Mutating a nanobody against Ubiquitin-related modifier 1 homolog

Target, Ubiquitin-related modifier 1 homolog from Cucujiformia: MKVNCEYGGGCDLLFGTKQETYELPSSSTAWTVGELLLWLAEKHLKTTQENFLQGDSVRPGILVMINEMDWELLDTTNYVLKENDTVIFFSTLHGG

Starting nanobody, numbered sequentially along the chain: QVQLQESGGGLVQAGGSLRLSCAASGGTSSIYGVGWFRQAPGKEREFVAASRWRGDTTYYADSVRGRFTISRDNAKNTVYLEMNSLKPEDTAVYYCAASVRIGSDDDPRGLELFWGQGTQVTVSS

Modelled complex:
Amino acid sequence: MKVNCEYGGGCDLLFGTKQETYELPSSSTAWTVGELLLWLAEKHLKTTQENFLQGDSVRPGILVMINEMDWELLDTTNYVLKENDTVIFFSTLHGG
Amino acid sequence: QVQLQESGGGLVQAGGSLRLSCAASGGTSSIYGVGWFRQAPGKEREFVAASRWRGDTTYYADSVRGRFTISRDNAKNTVYLEMNSLKPEDTAVYYCAASVRIGSDDDPRGLELFWGQGTQVTVSS
Repeated sequence: MKVNCEYGGGCDLLFGTKQETYELPSSSTAWTVGELLLWLAEKHLKTTQENFLQGDSVRPGILVMINEMDWELLDTTNYVLKENDTVIFFSTLHGG
Repeated sequence: QVQLQESGGGLVQAGGSLRLSCAASGGTSSIYGVGWFRQAPGKEREFVAASRWRGDTTYYADSVRGRFTISRDNAKNTVYLEMNSLKPEDTAVYYCAASVRIGSDDDPRGLELFWGQGTQVTVSS
């Protein structure tokens, strides 16, 4: 399953890119955004996980959008990913 | 500033139907998405359904898929939730929500989520 991830506001520094399309490993169950976060932190994050994750979610100050909608309007970490979904991670870094 | 007002809640017997409405006013041209959430007593607010404001993409919680339908009338700035085959576990306060562009079009920090005050739905056996 393919998903498109975009990184901005400092998240691009955490991942070393502004955007990347990932082929998620096959699974017997559907992928959630929560599982995507863990997979990204394990496989693609260029820094410590605490710069991206807090608990089961993103670090405070990271905004998440799914297909141009704030994930808070969707089911946040429980949102079930669909083929070619776009997930945007945008950090509100201190000092700009 | 977007304001949201829900209506259409009430008491209904199990197996019955209700249609909730959510009227949006104030800056509605900046709405990007809309949704419904619910909160039962003693529980956390949970996702029910969402729709893009433009286009046909809709999303549903598994517990309501096939029974509830989200729709909208953009000319009236109104979002609907048609609830069919209602069950006692659907009893909750239902909240309308909207994702609204407050800042510049190219700045994700310019999106904000607005909430209505809620409408009570009670499903009796």

All structures and binding effects described here were predicted by computation, and none was measured.

Step 1. Y59K/L111I altered the starting design, the first incumbent. In CDR2, Tyr59 had rested against the target's Met69, Leu74 and Tyr79, while Leu111 in CDR3 met the target's Met65. The variant was predicted to bind worse and was dropped. It could not be placed reliably on the target. Replacing an aromatic ring with a charge beside hydrophobic residues may have hurt, but so may the altered branching at 111.

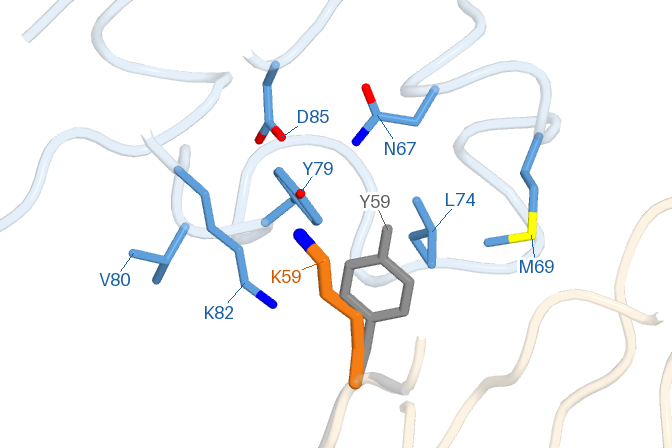
Y59K laid onto the earlier pose near target Met69, Leu74 and Tyr79, with the old side chain gray, the new one orange and target residues blue. In every panel, a dashed line is a polar contact in that particular model; the description keeps to bonds found in a majority of the models.

Step 2. T58E replaced a CDR2 threonine that only grazed the target's Lys82. Predicted affinity was essentially unchanged, and the incumbent stayed. Glu58 also made only marginal contact with the lysine, so the opposite charges apparently never formed a useful pair.

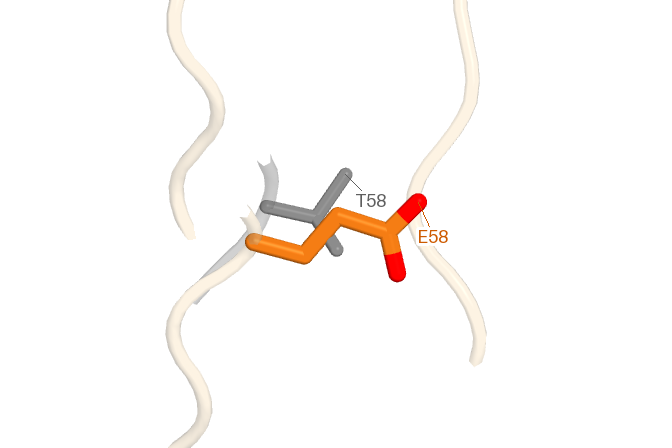
T58E, with no target residue near enough to be drawn.

Step 3. D107S changed a CDR3 aspartate that brushed Phe90, on a strand of the target. This gave a predicted gain and a new incumbent. Ser107 settled against Phe90, the binder's Pro108 reached target Leu63, and its Arg109 hydrogen-bonded to the backbone of target Ser91. A small, uncharged residue probably let the loop approach a hydrophobic surface where a carboxylate would be costly to bury.

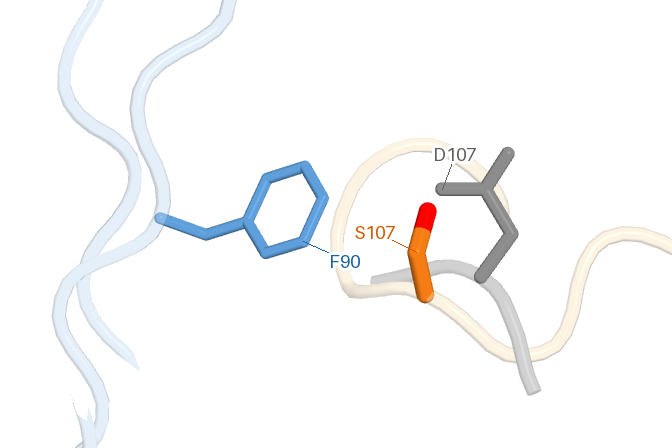
D107S beside target Phe90.

Step 4. G55N/S99V combined a mutation at CDR2 Gly55, which had no lasting contact with the target, with one at CDR3 Ser99, which lightly touched target Asp70 and Leu73. The variant was far less likely to bind, by the model, and was discarded. No dependable binding geometry emerged. Losing a flexible glycine or adding a β-branched valine could have disturbed a loop, but the effects could not be separated.

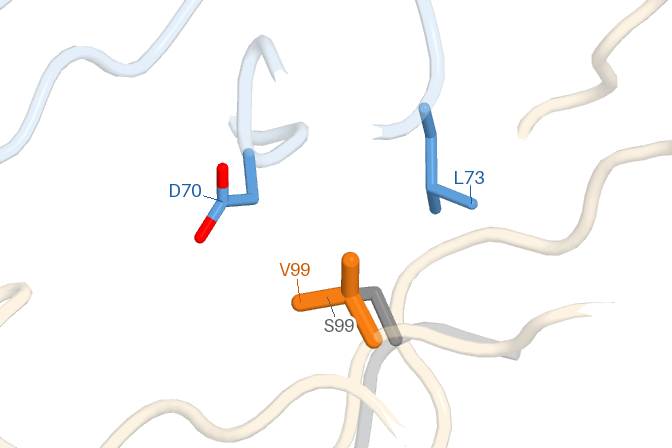
S99V near target Asp70 and Leu73.

Step 5. P108I replaced the CDR3 proline that lay against the target's Leu63, Met65 and Phe90. A large predicted loss ruled it out. Ile108 kept Leu63 and Met65, but positions 107 to 109 all lost their packing with Phe90, and the hydrogen bond to Ser91 disappeared. The binder's Tyr32 and Tyr59 gained contacts with target Met65 and Met69, respectively, while its Arg65 came near the like-charged target Lys82. Proline's rigid ring had probably shaped the loop in a way that hydrophobicity alone could not.

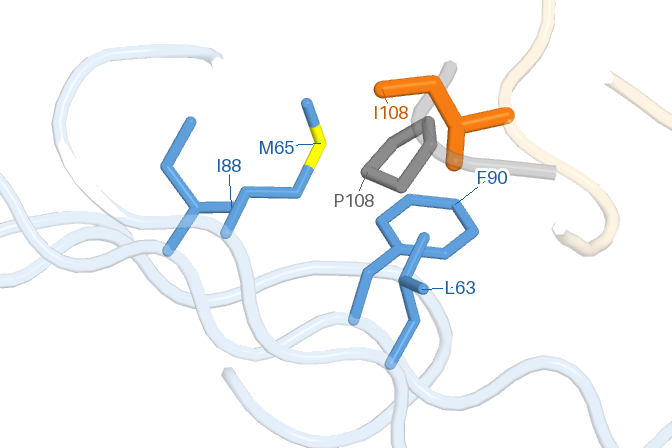
P108I among target Leu63, Met65, Ile88 and Phe90.

Step 6. Y32H/G33S changed neighbors in CDR1. Tyr32 had skimmed the target's Glu68 and Met69, and Gly33 its Met69 and Leu73. Predicted binding stayed about level, so the incumbent remained. His32 hydrogen-bonded to the backbone of Glu68, and the binder's Ser33 and Tyr59 both contacted Met69. These additions may have merely repaid the cost of stripping water from polar groups.

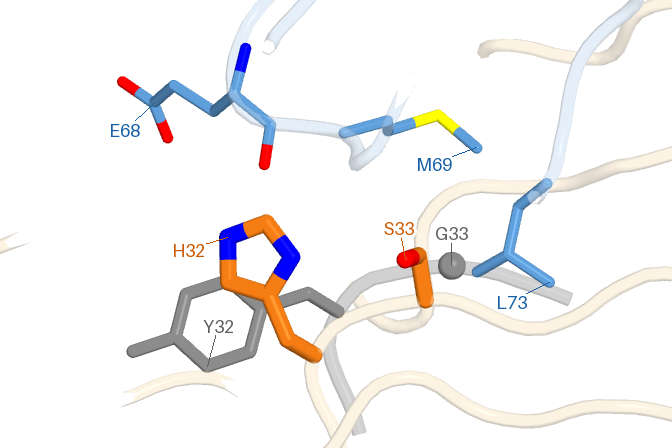
Y32H/G33S near target Glu68, Met69 and Leu73.

Step 7. S107Q revisited the CDR3 serine that sat against target Phe90. The mutation was expected to reduce affinity sharply, and serine was retained. The model found no convincing arrangement of the complex. Glutamine is also uncharged, so its greater length may have been too much for the space beside the ring.

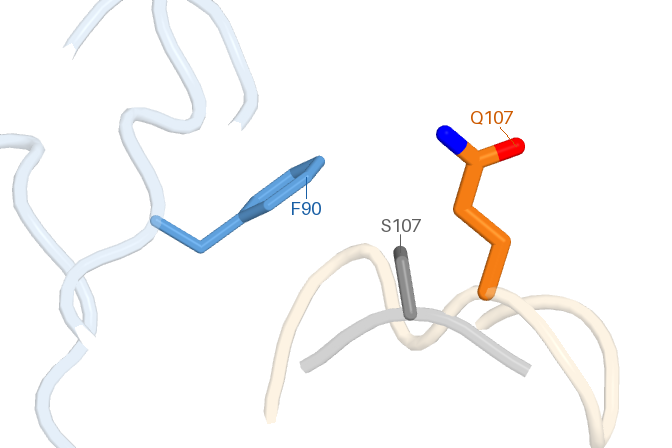
S107Q beside target Phe90.

Step 8. Y32I/E112L replaced CDR1 Tyr32, in slight contact with target Glu68 and Met69, and CDR3 Glu112, which made no persistent contact. Predicted affinity increased, and the variant became the incumbent. Ile32 leaned on Met69, while Leu112 still did not engage the target. The binder's Pro108 gained target Ile88 and its Leu111 gained target Asp70, although the hydrogen bond to Ser91 was lost. Aliphatic packing with methionine may have helped, as may removing a negative charge from a binder facing an acidic surface. Neither mutation was tested alone.

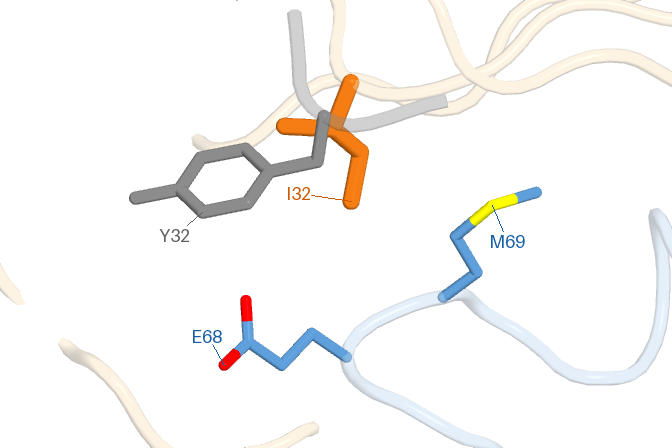
Y32I near target Glu68 and Met69.

Step 9. G33A added a methyl group to the CDR1 glycine at the fringe of target Met69 and Leu73. The design was predicted to bind worse, so glycine stayed. The binder's Ala33 and Tyr59 both contacted Met69, but Ile32 no longer did. The methyl may have displaced a better contact. Serine had been tolerated here alongside His32, so the cost of a side chain could depend on its neighbor.

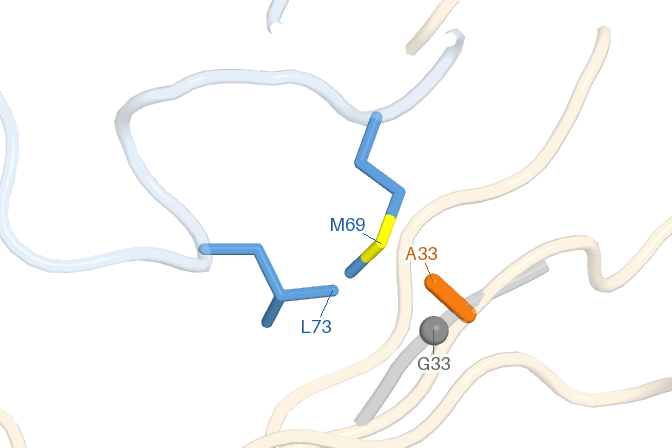
G33A near target Met69 and Leu73.

Step 10. S51G/L111M changed CDR2 Ser51, which grazed target Met69, and CDR3 Leu111, which contacted target Met65 and Asp70. There was no clear predicted gain or loss, and neither mutation was kept. Gly51 remained peripheral, and Met111 held Met65 but not Asp70. On the binder, Tyr59 took over from Ile32 against Met69. Another flexible hydrophobic side chain seemed an adequate substitute at 111.

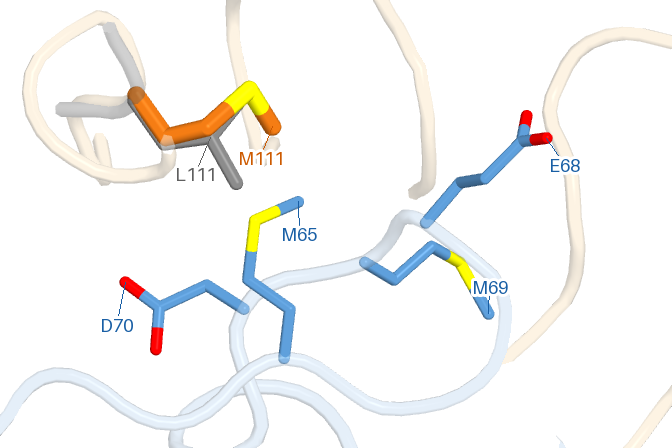
L111M near target Met65, Glu68, Met69 and Asp70.

Step 11. R101G removed a CDR3 arginine that made only glancing contact with target Met65 and Glu68. Predicted affinity decreased greatly, and the incumbent stood. Gly101 did not engage the target. The binder's Ser99 gained a hydrogen bond to Asp70 and packing with Asp70 and Leu73, but Ile32 left Met69, Ser107 left Phe90, and Arg52 lost its hydrogen bond to the target's Asn67 backbone. Such scattered changes suggested that Arg101 had supported the loop's shape, or that its charge had complemented the acidic surface nearby.

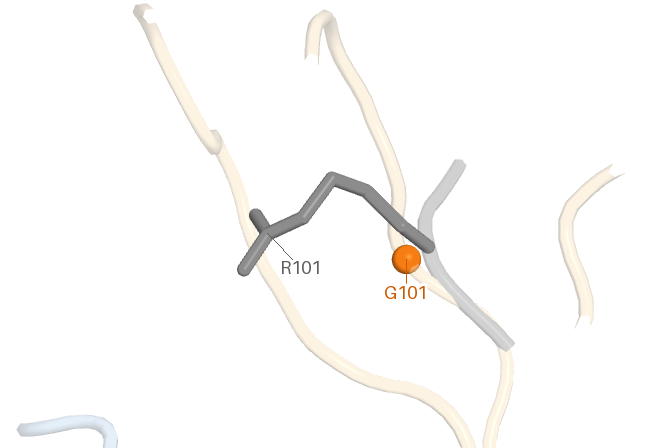
R101G with the old binder laid onto the new pose and no target residue near enough to be drawn.

Step 12. R52S/R109P replaced CDR2 Arg52, which hydrogen-bonded to the backbone of target Asn67 and lay against Met69, and CDR3 Arg109, which rested on target Phe90. By the model, this variant was much less likely to bind, and it was set aside. Ser52 only brushed Met69, and Pro109 only brushed Leu63. The binder's Ile32, Ser107 and Pro108 also lost contacts, despite gains at Phe47, Tyr59 and Ser99. The short replacements probably lacked reach, and proline may have distorted CDR3.

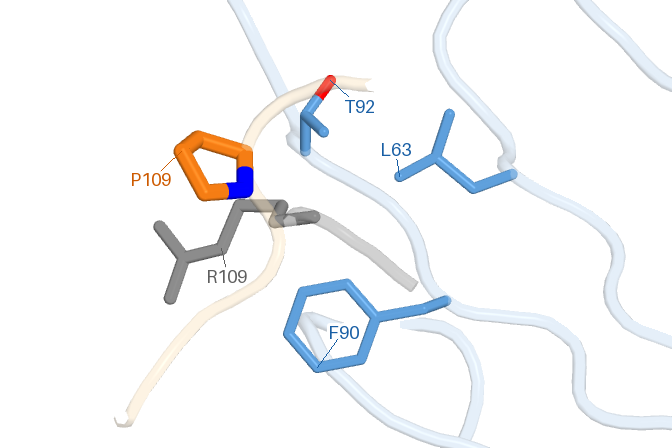
R109P near target Leu63, Phe90 and Thr92.

Step 13. R52M/R109K changed the same arginines, with their contacts to target Asn67, Met69 and Phe90. Affinity was predicted to hold roughly steady, and the incumbent was kept. Met52 retained Met69 without the hydrogen bond, Lys109 contacted Phe90 and Thr92, and the binder's Ile32 slipped off Met69. Together with step 12, this suggested that long side chains able to pack mattered more than arginine itself at one or both positions.

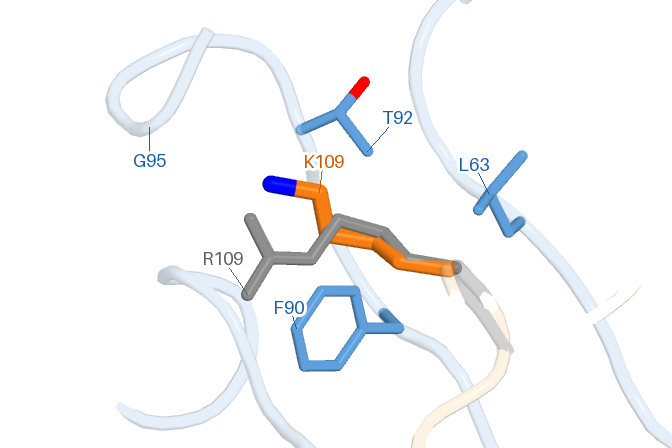
R109K near target Leu63, Phe90 and Thr92.

Step 14. D105S/S107Y altered CDR3 at Asp105, which had no regular partner on the target, and at Ser107, which lay against target Phe90. The pair was expected to reduce affinity and was not adopted. Ser105 stayed out of contact, and Tyr107 hardly met Phe90. New hydrogen bonds ran from the binder's Tyr59 to Asn67 and Ser99 to Asp70, and Phe47 reached Leu73. However, Ile32 lost Met69, Pro108 lost Met65, and Arg52 lost its bond to Asn67. Excess bulk at 107 would agree with step 7, though D105S may have contributed.

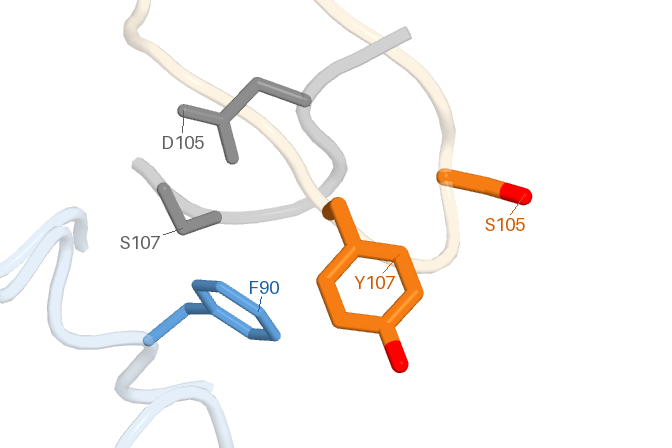
D105S/S107Y near target Phe90, with the old binder laid onto the new pose.

Step 15. G35F/S99G changed CDR1 Gly35 and CDR3 Ser99, both at the edge of target Leu73, with Ser99 also skimming Asp70. The result was a large predicted loss, leaving the incumbent in place. The complex could not be modelled with confidence. A phenyl ring may have crowded the target's short helix, or glycine may have loosened the base of CDR3.

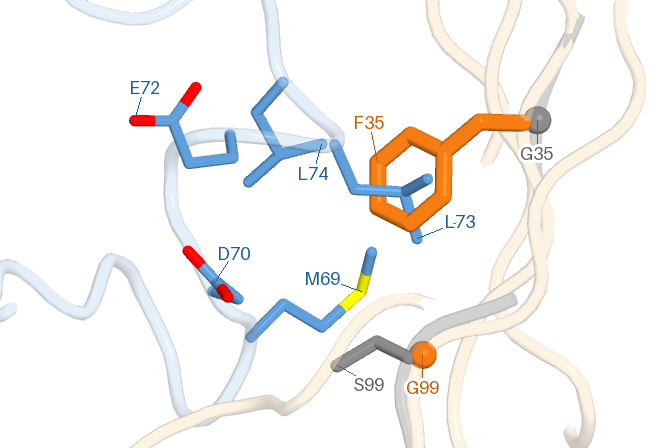
G35F/S99G laid onto the earlier pose near target Met69, Asp70 and Leu73.

Step 16. D106M replaced a CDR3 aspartate in faint contact with target Met65. The variant was about as likely to bind, by the model, and was not carried forward. Met106 engaged Met65 no more closely, so the added hydrophobic surface apparently found little to cover.

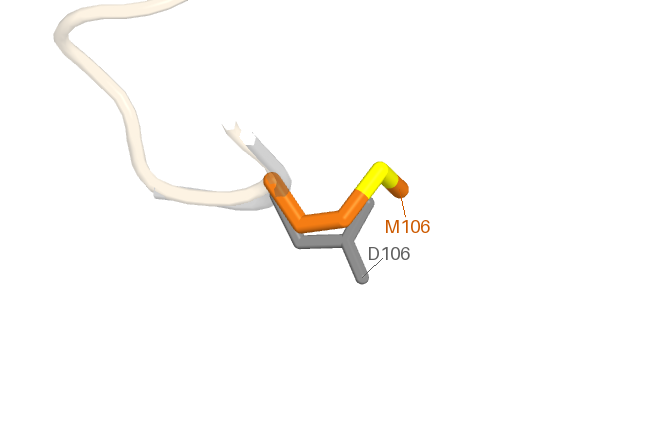
D106M, with no target residue near enough to be drawn.

Step 17. D56S/S99L changed CDR2 Asp56, which had no sustained target contact, and CDR3 Ser99, which lightly touched target Asp70 and Leu73. The variant was predicted to bind better and became the incumbent. Ser56 remained uninvolved, while Leu99 nestled against Met69, Asp70 and Leu73. The binder's Ile32, Pro108 and Leu111 gave up Met69, Ile88 and Asp70, respectively. Leucine plausibly filled a space that valine and glycine were too short to span, although every mutation at 99 came with a partner, and removing the charge at 56 may also have helped.

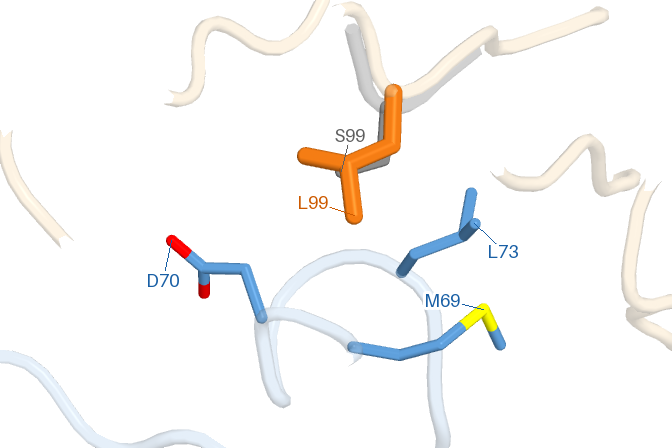
S99L among target Met69, Asp70 and Leu73.

The best design overall carried Y32I/D56S/S99L/D107S/E112L. It was predicted to bind far better than the starting nanobody, with moderate confidence in the modelled interface.

Its sequence: QVQLQESGGGLVQAGGSLRLSCAASGGTSSIIGVGWFRQAPGKEREFVAASRWRGSTTYYADSVRGRFTISRDNAKNTVYLEMNSLKPEDTAVYYCAALVRIGSDDSPRGLLLFWGQGTQVTVSS

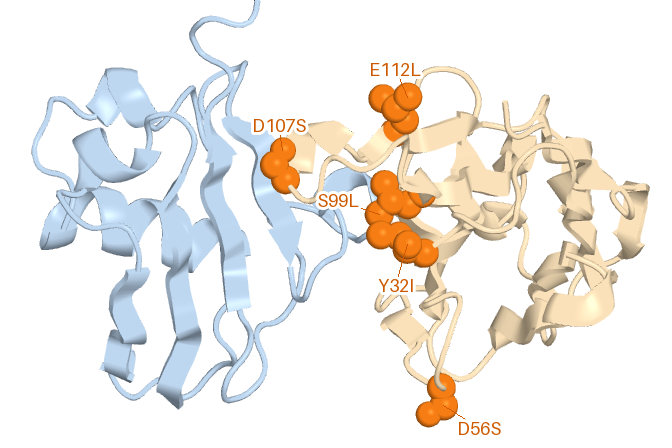
The final complex, with the target pale blue, the binder pale orange and the side chains that differ from the start as orange spheres.

The predictions favored a binder that covered two largely hydrophobic patches. One comprised the target's helical Glu72 and Leu73 and the surrounding loop residues. It was met by the binder's framework Phe37 and Phe47 and by Tyr59, Leu99 and Leu113, so aromatic and leucine side chains appeared to suit it, although Phe37, Phe47 and Leu113 were never varied. The binder's Arg52 lay against Met69, hydrogen-bonded to the Asn67 backbone and formed a salt bridge with Glu68, but methionine was tolerated there alongside Lys109.

The other patch was the strand surface formed by the target's Leu63, Met65 and Phe90. Here the predictions favored a small, neutral serine at binder position 107, proline at 108, a long arginine or lysine at 109, and leucine or methionine at 111. Behind these direct contacts, they favored keeping Arg101 and, next to Ile32, Gly33. They argued against larger side chains at 107, shortening 52 and 109 together, and the Y59K/L111I, G55N/S99V and G35F/S99G pairs. Every predicted gain included the removal of an acidic residue, yet D106M and D105S/S107Y showed that this was not sufficient. New hydrogen bonds were likewise no guarantee of a predicted gain, particularly when CDR3 lost its fit against Phe90.